# A minibinder against the Rrf2 family regulator of Vagococcus lutrae

The binder covers a patch of the target where a short acidic loop runs between two helices, with a later helix at the edge. The patch offers glutamate carboxylates in the loop, and nonpolar or small side chains on either side of it. The target is an Rrf2 family transcriptional regulator from Vagococcus lutrae, and the binder is a helical protein of 63 residues.

Target sequence: MAFSTKLSVATHMLALIAIFENEEVTSEAMAASIQTNPVVVRKLLSQLNKAGLIETSRGSGKTKLARLAQDISLYNIYNAVEKKQEVFKIHQDTNPACIVGGNIQTVLNETMNDVERHVQQALATVSLQDIVADIQRIDYAKRGK

Starting binder sequence: SEDEEVERTAARIKPISEEAARRHGPAAGEVVTLQKMYEARQAGAPERLIRILRAFYEDFKRR

Modelled complex:
Amino acid sequence: MAFSTKLSVATHMLALIAIFENEEVTSEAMAASIQTNPVVVRKLLSQLNKAGLIETSRGSGKTKLARLAQDISLYNIYNAVEKKQEVFKIHQDTNPACIVGGNIQTVLNETMNDVERHVQQALATVSLQDIVADIQRIDYAKRGK
Amino acid sequence: SEDEEVERTAARIKPISEEAARRHGPAAGEVVTLQKMYEARQAGAPERLIRILRAFYEDFKRR
């Protein structure tokens, strides 16, 4: 089973845009930083633009944040780039004559929906600015300063 | 002088970006140069150095 990396890659892209706001960060430079295919980067840029998280400056064509980094949550990014997916698959076709087999899907669906709500709430508490600040703090510590 | 220090710093940085570009392509040169600009800004470097580094960056973009 493979988990999507779209949230983390999109967050990486937005952090580049935020940190290097005075420069045009190309899709090729983003792809090089992430070490992925520029096609993947361009697809995610389209999704982020559709969600209103980035915009292209008229005239220059530069990509910039459409909101302050502090007003972009990890939940906003998640919603922009992740499809509605079954994070946890629930087995089906169980014996309906069994007290467990007849009811397990209903119970687990409700439980997984509640888990998903908690995840979304947690993502909503973390801003892109929080991520950028942590990146800068950790990088500074690594340089011995 | 400040101008001499800026020139020495830029001369030290340029080969680093060029090596990245030679090994991994122009986009790697872009990434390294962006990083050097970030470091220079954090260190309070003169704006002239930032402009020289931006010129390096723009050159890698054109390749």

In the starting design, binder helix 2 lies across target I19, F20, E23, V25, T26, E28, A29, A32 and S33, and also reaches R143. Binder helix 3 meets the loop at target E23, E24 and T26. Each mutant below is made from the best design so far and compared with it, and all substitutions are in the binder. The structures and binding effects are computed, and only experiments could confirm them.

## Helix 2 beside target T26

The verdict on E30Q is improved predicted binding. Binder E30 hydrogen-bonds to target T26 and rests against A29, and glutamine does the same. Since the contacts hold steady, the likely difference is charge. Target E23, E24 and E28 make this region acidic, and an amide can keep the hydrogen bond without adding another negative charge. E30Q is carried forward.

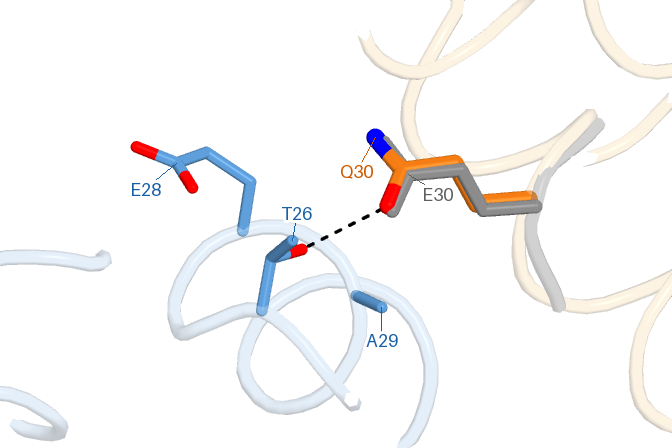
E30Q is shown with target T26, E28 and A29, with the old side chain in gray, the new one in orange and target residues in blue. The close-ups each come from a single predicted structure, whose polar contacts are dashed; the text goes by what most predictions agree on, which may be fewer bonds.

## Helix 3 and the acidic loop

R54M on the binder sends predicted binding far below that of the best design so far. Binder R54 forms a salt bridge with target E23, whereas methionine finds no lasting contact with the target. Methionine is long and flexible but uncharged, which suggests that length cannot stand in for a positive group facing this carboxylate. R54 stays.

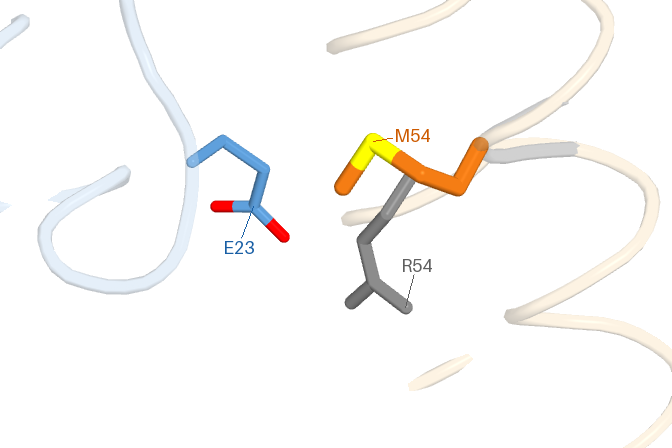
R54M is shown with target E23.

A55E is probably a neutral change for predicted binding. Binder position 55 is next to R54 in sequence, but neither alanine nor glutamate there has a steady contact with the target. Neighboring residues in a helix point in different directions, so the added charge presumably faces away from the acidic loop. The substitution is not kept.

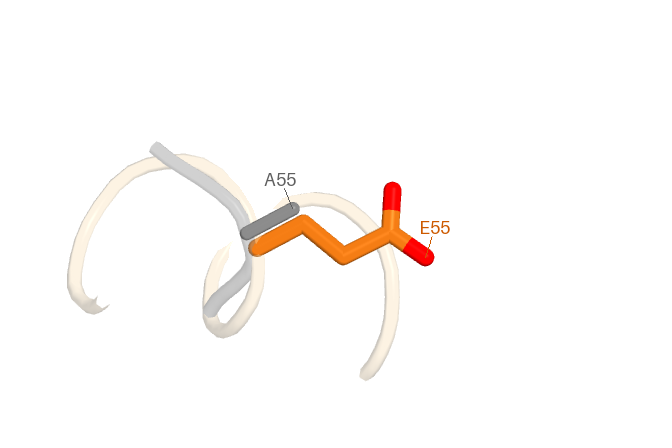
A55E is shown alone, with no target residue near enough to be drawn.

The verdict on R54K/K61R is reduced predicted binding. Both positions keep their positive charge. Binder K54 still forms a salt bridge with target E23 and also lies against it, while R61, like K61, pairs with target E24 and touches T26. The contacts therefore do not explain the decline. Lysine and arginine differ in reach and hydrogen-bond geometry, which may matter, but neither substitution can be singled out. Both are dropped.

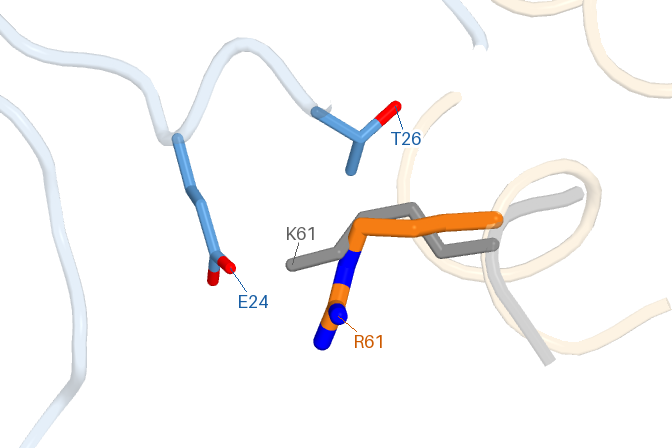
K61R is shown with target E24 and T26.

With R54I, predicted binding is down against the best design so far. The salt bridge to target E23 goes, and the isoleucine only grazes that residue. A short, branched hydrocarbon has nothing to offer a carboxylate, so the lost charge pair is the likely cause, as with methionine. The contacts leave open why methionine fares even worse. R54 stays.

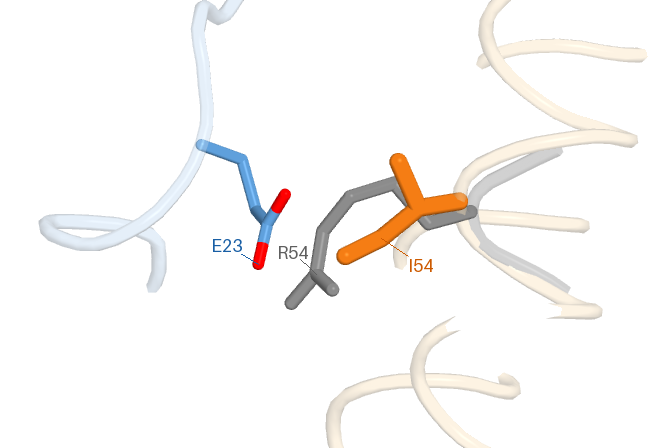
R54I is shown with target E23.

K61L is predicted to give a worse binder. Binder K61 forms a salt bridge with target E24 and lies against T26, but leucine makes only glancing contact with either. It appears to give up the charge pair without gaining a close nonpolar fit in exchange. The mutant is set aside.

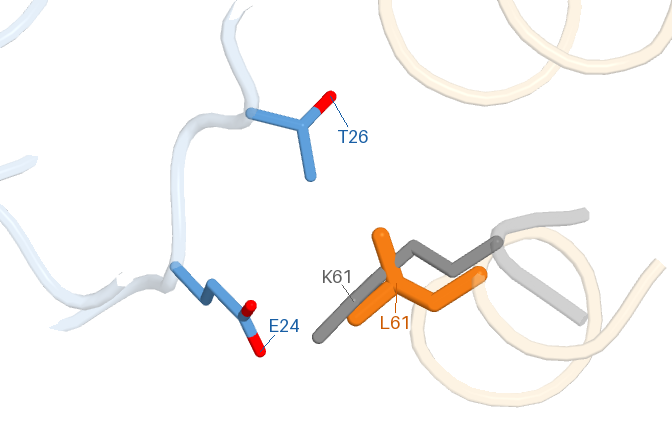
K61L is shown with target E24 and T26.

## Both binder helices around the loop

The verdict on M37Q is weaker predicted binding. Binder M37 on helix 2 lies against target E23, and glutamine keeps that contact. The change appears one turn away, where binder R41 loses its salt bridge to E23. Methionine may help hold the glutamate where the arginine can reach it, while a polar amide could disturb that arrangement. M37 stays.

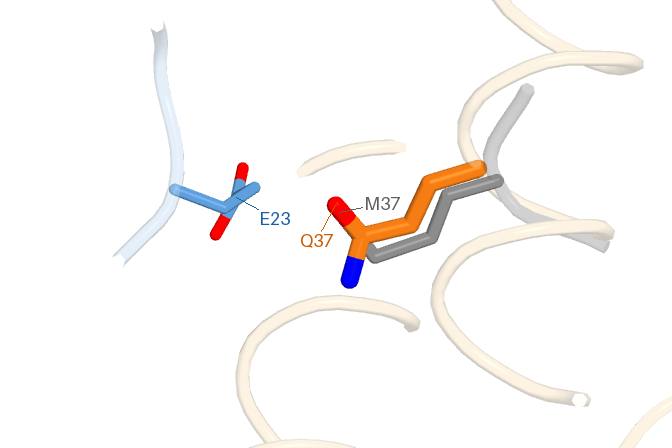
M37Q is shown with target E23.

S17V/K61I raises predicted binding above that of the best design so far. Binder I61 gives up the lysine's salt bridge to target E24 but keeps the contact with T26. Elsewhere, binder R54 settles against target E23 and binder L34 loses touch with V25. Position 17, on binder helix 1, has no steady target contact as serine or valine, so any effect there would be indirect, perhaps through the binder's own fold.

Isoleucine may fit against the threonine better than leucine does, but the gain cannot be assigned to either substitution alone. The pair does show that a design can improve without the salt bridge to E24. Both substitutions are carried forward.

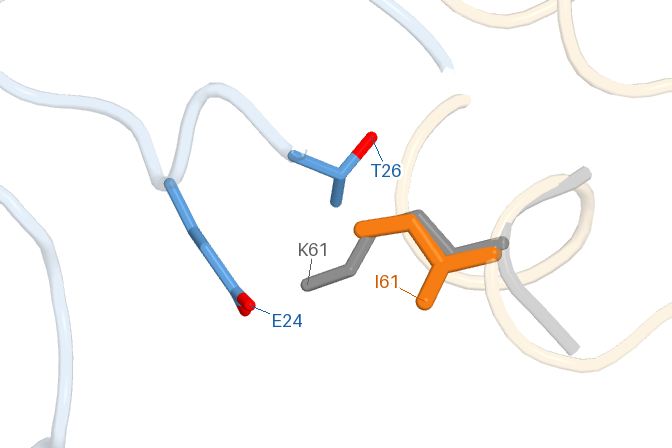
K61I is shown with target E24 and T26.

L34M is likely a step down in predicted binding. Binder L34 sits against target F20 and E23, and methionine keeps only the F20 contact. Binder I61 gains a contact with target E24, but the design still falls back. The compact, branched leucine may fill the space between F20 and E23 better than a slender, flexible chain does. L34 stays.

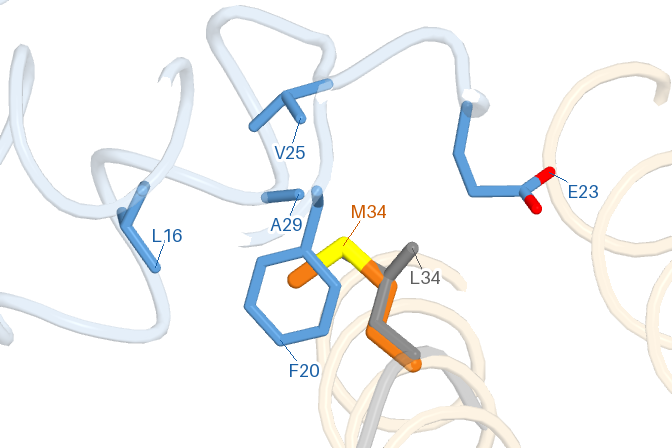
L34M is shown with target L16, F20, E23, V25 and A29.

The verdict on Y57L is stronger predicted binding. Binder Y57 lies against target E24 and hydrogen-bonds to its backbone, whereas leucine only brushes E23 and E24. Binder I61 now rests on E24 as well as T26, and R54 loses its close packing with E23 while keeping the salt bridge.

The direct contacts at position 57 do not account for the gain. One possibility is that removing the bulky ring lets the end of helix 3 sit more comfortably on the loop. The backbone hydrogen bond, at any rate, looks dispensable. Y57L is carried forward.

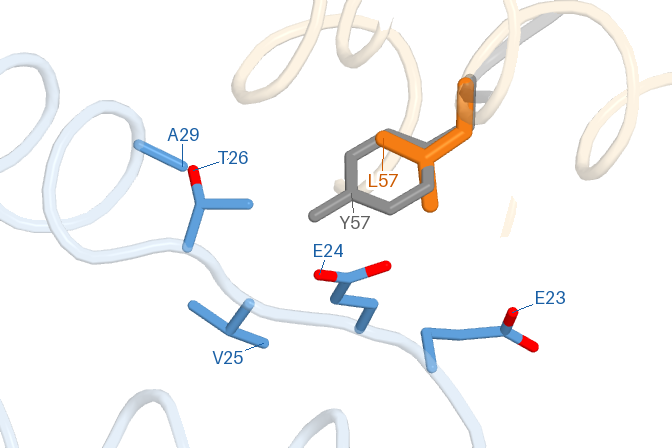
Y57L is shown with target E23, E24, V25, T26 and A29.

## Nonpolar contacts on either side of the loop

V31L/Y38N lowers predicted binding relative to the best design so far. Binder V31 nestles against target A29, A32 and S33, and leucine there loses A29. Binder Y38 covers target I19 and F20, and the smaller, polar asparagine reaches only F20. Each substitution gives up some nonpolar contact, so either or both could be responsible. Neither is kept.

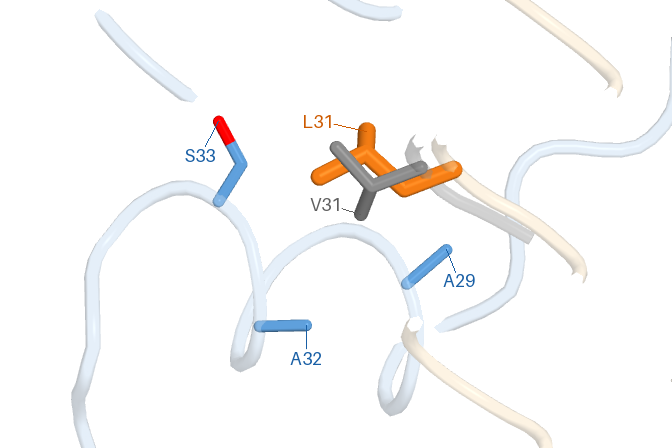
V31L is shown with target A29, A32 and S33.

I61L is expected to make a much worse binder. Binder I61 rests on target E24 and T26, while leucine keeps E24 and loses T26. The side chains are isomers, so the difference points to shape. Isoleucine branches at the beta carbon, close to the backbone, which seems to put its bulk where the threonine can meet it. This agrees with the poor T26 contact of K61L. I61 stays.

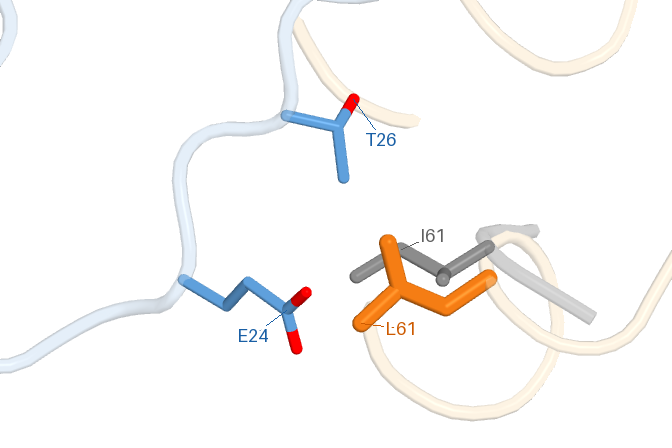
I61L is shown with target E24 and T26.

The verdict on A27V is reduced predicted binding. Valine touches target E28 just as binder A27 does, but contacts further along helix 2 suffer. Binder Q30 comes away from target A29 and binder V31 from A32 and S33, although L34 regains target V25. The larger side chain plausibly acts as a wedge, lifting this end of helix 2 off the target helix. A27 stays.

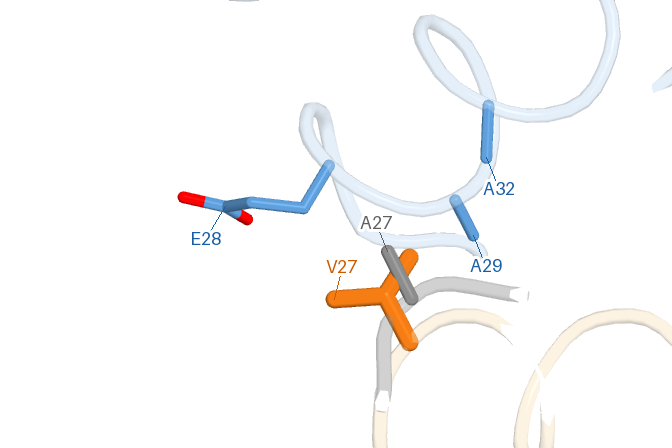
A27V is shown with target E28, A29 and A32.

With Q35D/Y38K, predicted binding falls below that of the best design so far. Binder Q35 only skims target F20 and R143, and aspartate there forms a salt bridge with R143. Lysine at binder position 38 still lies against target I19 and F20, while binder V31 loses target A32.

A charged, flexible chain may cover the nonpolar I19 and F20 less well than an aromatic ring, though the paired substitutions leave the cause uncertain. The new salt bridge is not enough to make the pair favorable, and both are dropped.

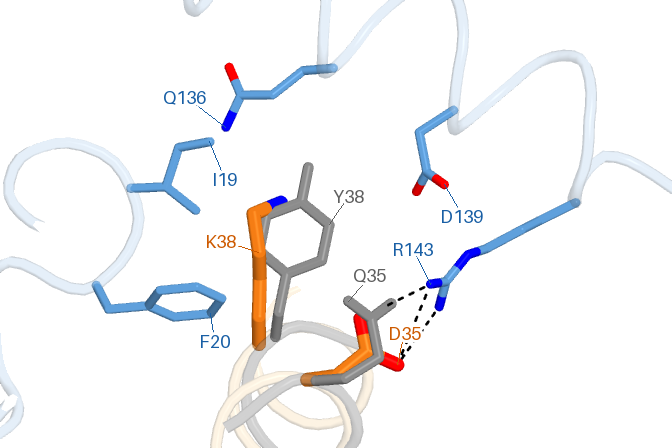
Q35D/Y38K is shown with target I19, F20, Q136, D139 and R143.

## Around target F20 and E23

R54T is probably a change for the worse in predicted binding. Threonine is polar, but it is short and uncharged, and only a faint contact with target E23 replaces the salt bridge. Together with methionine and isoleucine, this suggests that the position needs the reach and charge to pair with E23, and that polarity alone will not do. R54 stays.

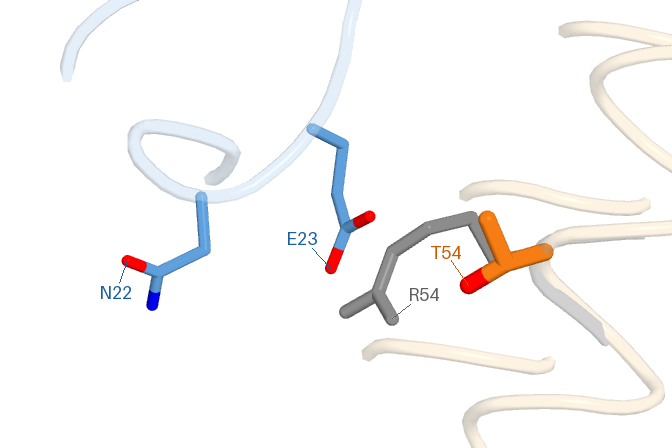
R54T is shown with target N22 and E23.

The verdict on L34F/M37L is sharply reduced predicted binding. Binder F34 keeps target F20 and adds V25 and A29, but loses E23. Binder L37 touches E23 as methionine does, and binder R54 gains both close packing with E23 and a hydrogen bond to the backbone of target N22.

These added contacts would not lead one to expect such a decline. The ring may crowd the site, or leucine may fit less well at 37, and this mutant cannot separate those explanations. Neither substitution is kept.

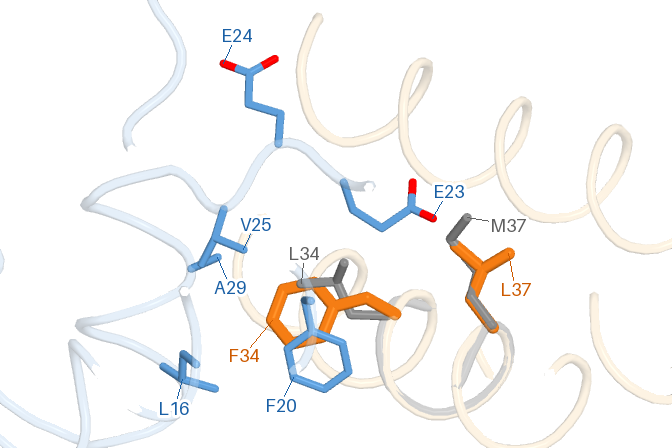
L34F/M37L is shown with target L16, F20, E23, E24, V25 and A29.

L34G puts predicted binding far below that of the best design so far. With no side chain at binder position 34, the contact with target E23 disappears and only a trace of the F20 contact remains. This probably leaves a gap in the middle of the interface, and glycine also tends to destabilize a helix. Taken with the methionine and phenylalanine mutants, it suggests a site that suits leucine's particular size and shape. L34 stays.

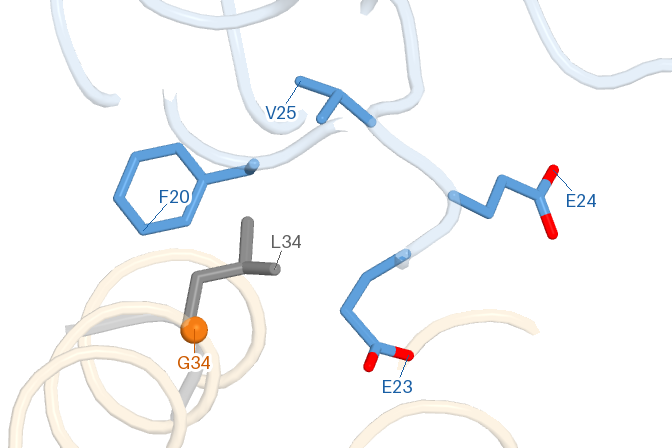
L34G is shown with target F20, E23, E24 and V25.

## The edges of the interface

E39Q is expected to leave binding about the same. Binder E39 forms a salt bridge with target R143, and glutamine is left with only a light touch there. This charge pair seems to contribute little, perhaps because it lies at the rim, where water competes for both partners. The same substitution that helps at position 30, beside the acidic loop, brings no gain here, and E39 stays.

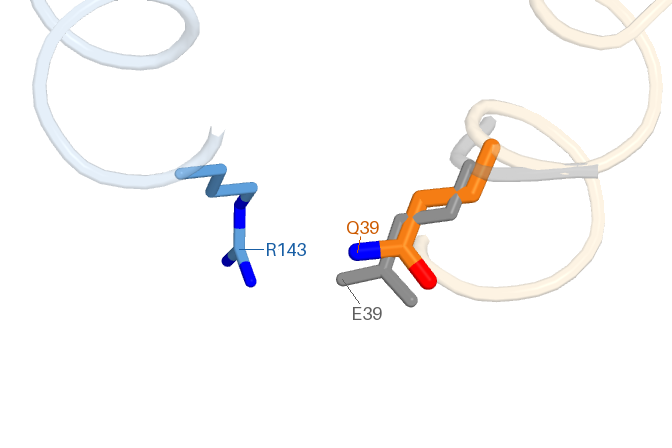
E39Q is shown with target R143.

The verdict on V31I/I61S is much weaker predicted binding. Binder I31 keeps target A29 and S33 but loses A32. Binder S61 loses target E24 and scarcely reaches T26, while binder L34 regains target V25. The decline is consistent with the importance of the T26 contact suggested by I61L, but the larger residue at 31 may share the blame. Both substitutions are dropped.

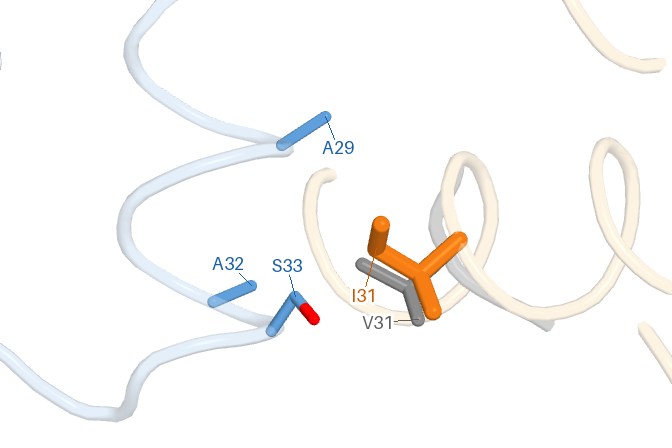
V31I is shown with target A29, A32 and S33.

## The resulting design

The best design overall carries S17V/E30Q/Y57L/K61I. Its predicted binding is far better than that of the starting design, and its interface is modelled with confidence.

Final binder sequence: SEDEEVERTAARIKPIVEEAARRHGPAAGQVVTLQKMYEARQAGAPERLIRILRAFLEDFIRR

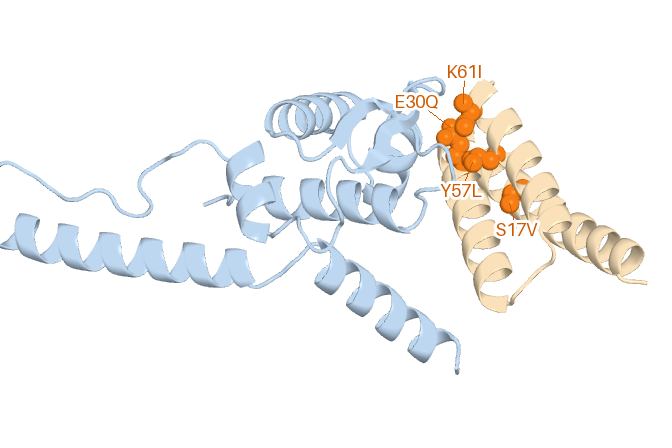
The whole final complex is shown with the target in pale blue, the binder in pale orange and the side chains that differ from the start as orange spheres.

## What this target wants from a binder

The predictions favor positive charge directed at target E23. Arginine at binder position 54 does best, with R41 supplying another salt bridge and M37 lying against the same glutamate. Uncharged residues at 54 and glutamine at 37 are disfavored. Other charge pairs appear to matter less: the one to target E24 can be given up, and the one from binder E39 to R143 makes little difference.

At target T26, the predictions favor a neutral hydrogen-bonding glutamine at binder position 30 and a beta-branched isoleucine at 61, for which leucine is a poor replacement. Leucine is preferred to tyrosine at nearby 57. V17 accompanies I61, and its own contribution is unknown.

Along helix 2, the favored side chains fit closely: a small alanine at 27 against target E28, valine at 31 against A29, A32 and S33, leucine at 34 between F20 and E23, and tyrosine at 38 over I19 and F20. The evidence for 31 and 38 comes only from double mutants. The predictions argue against adding bulk at 27, reshaping or removing the side chain at 34, and assuming that a new contact or salt bridge will make a better design.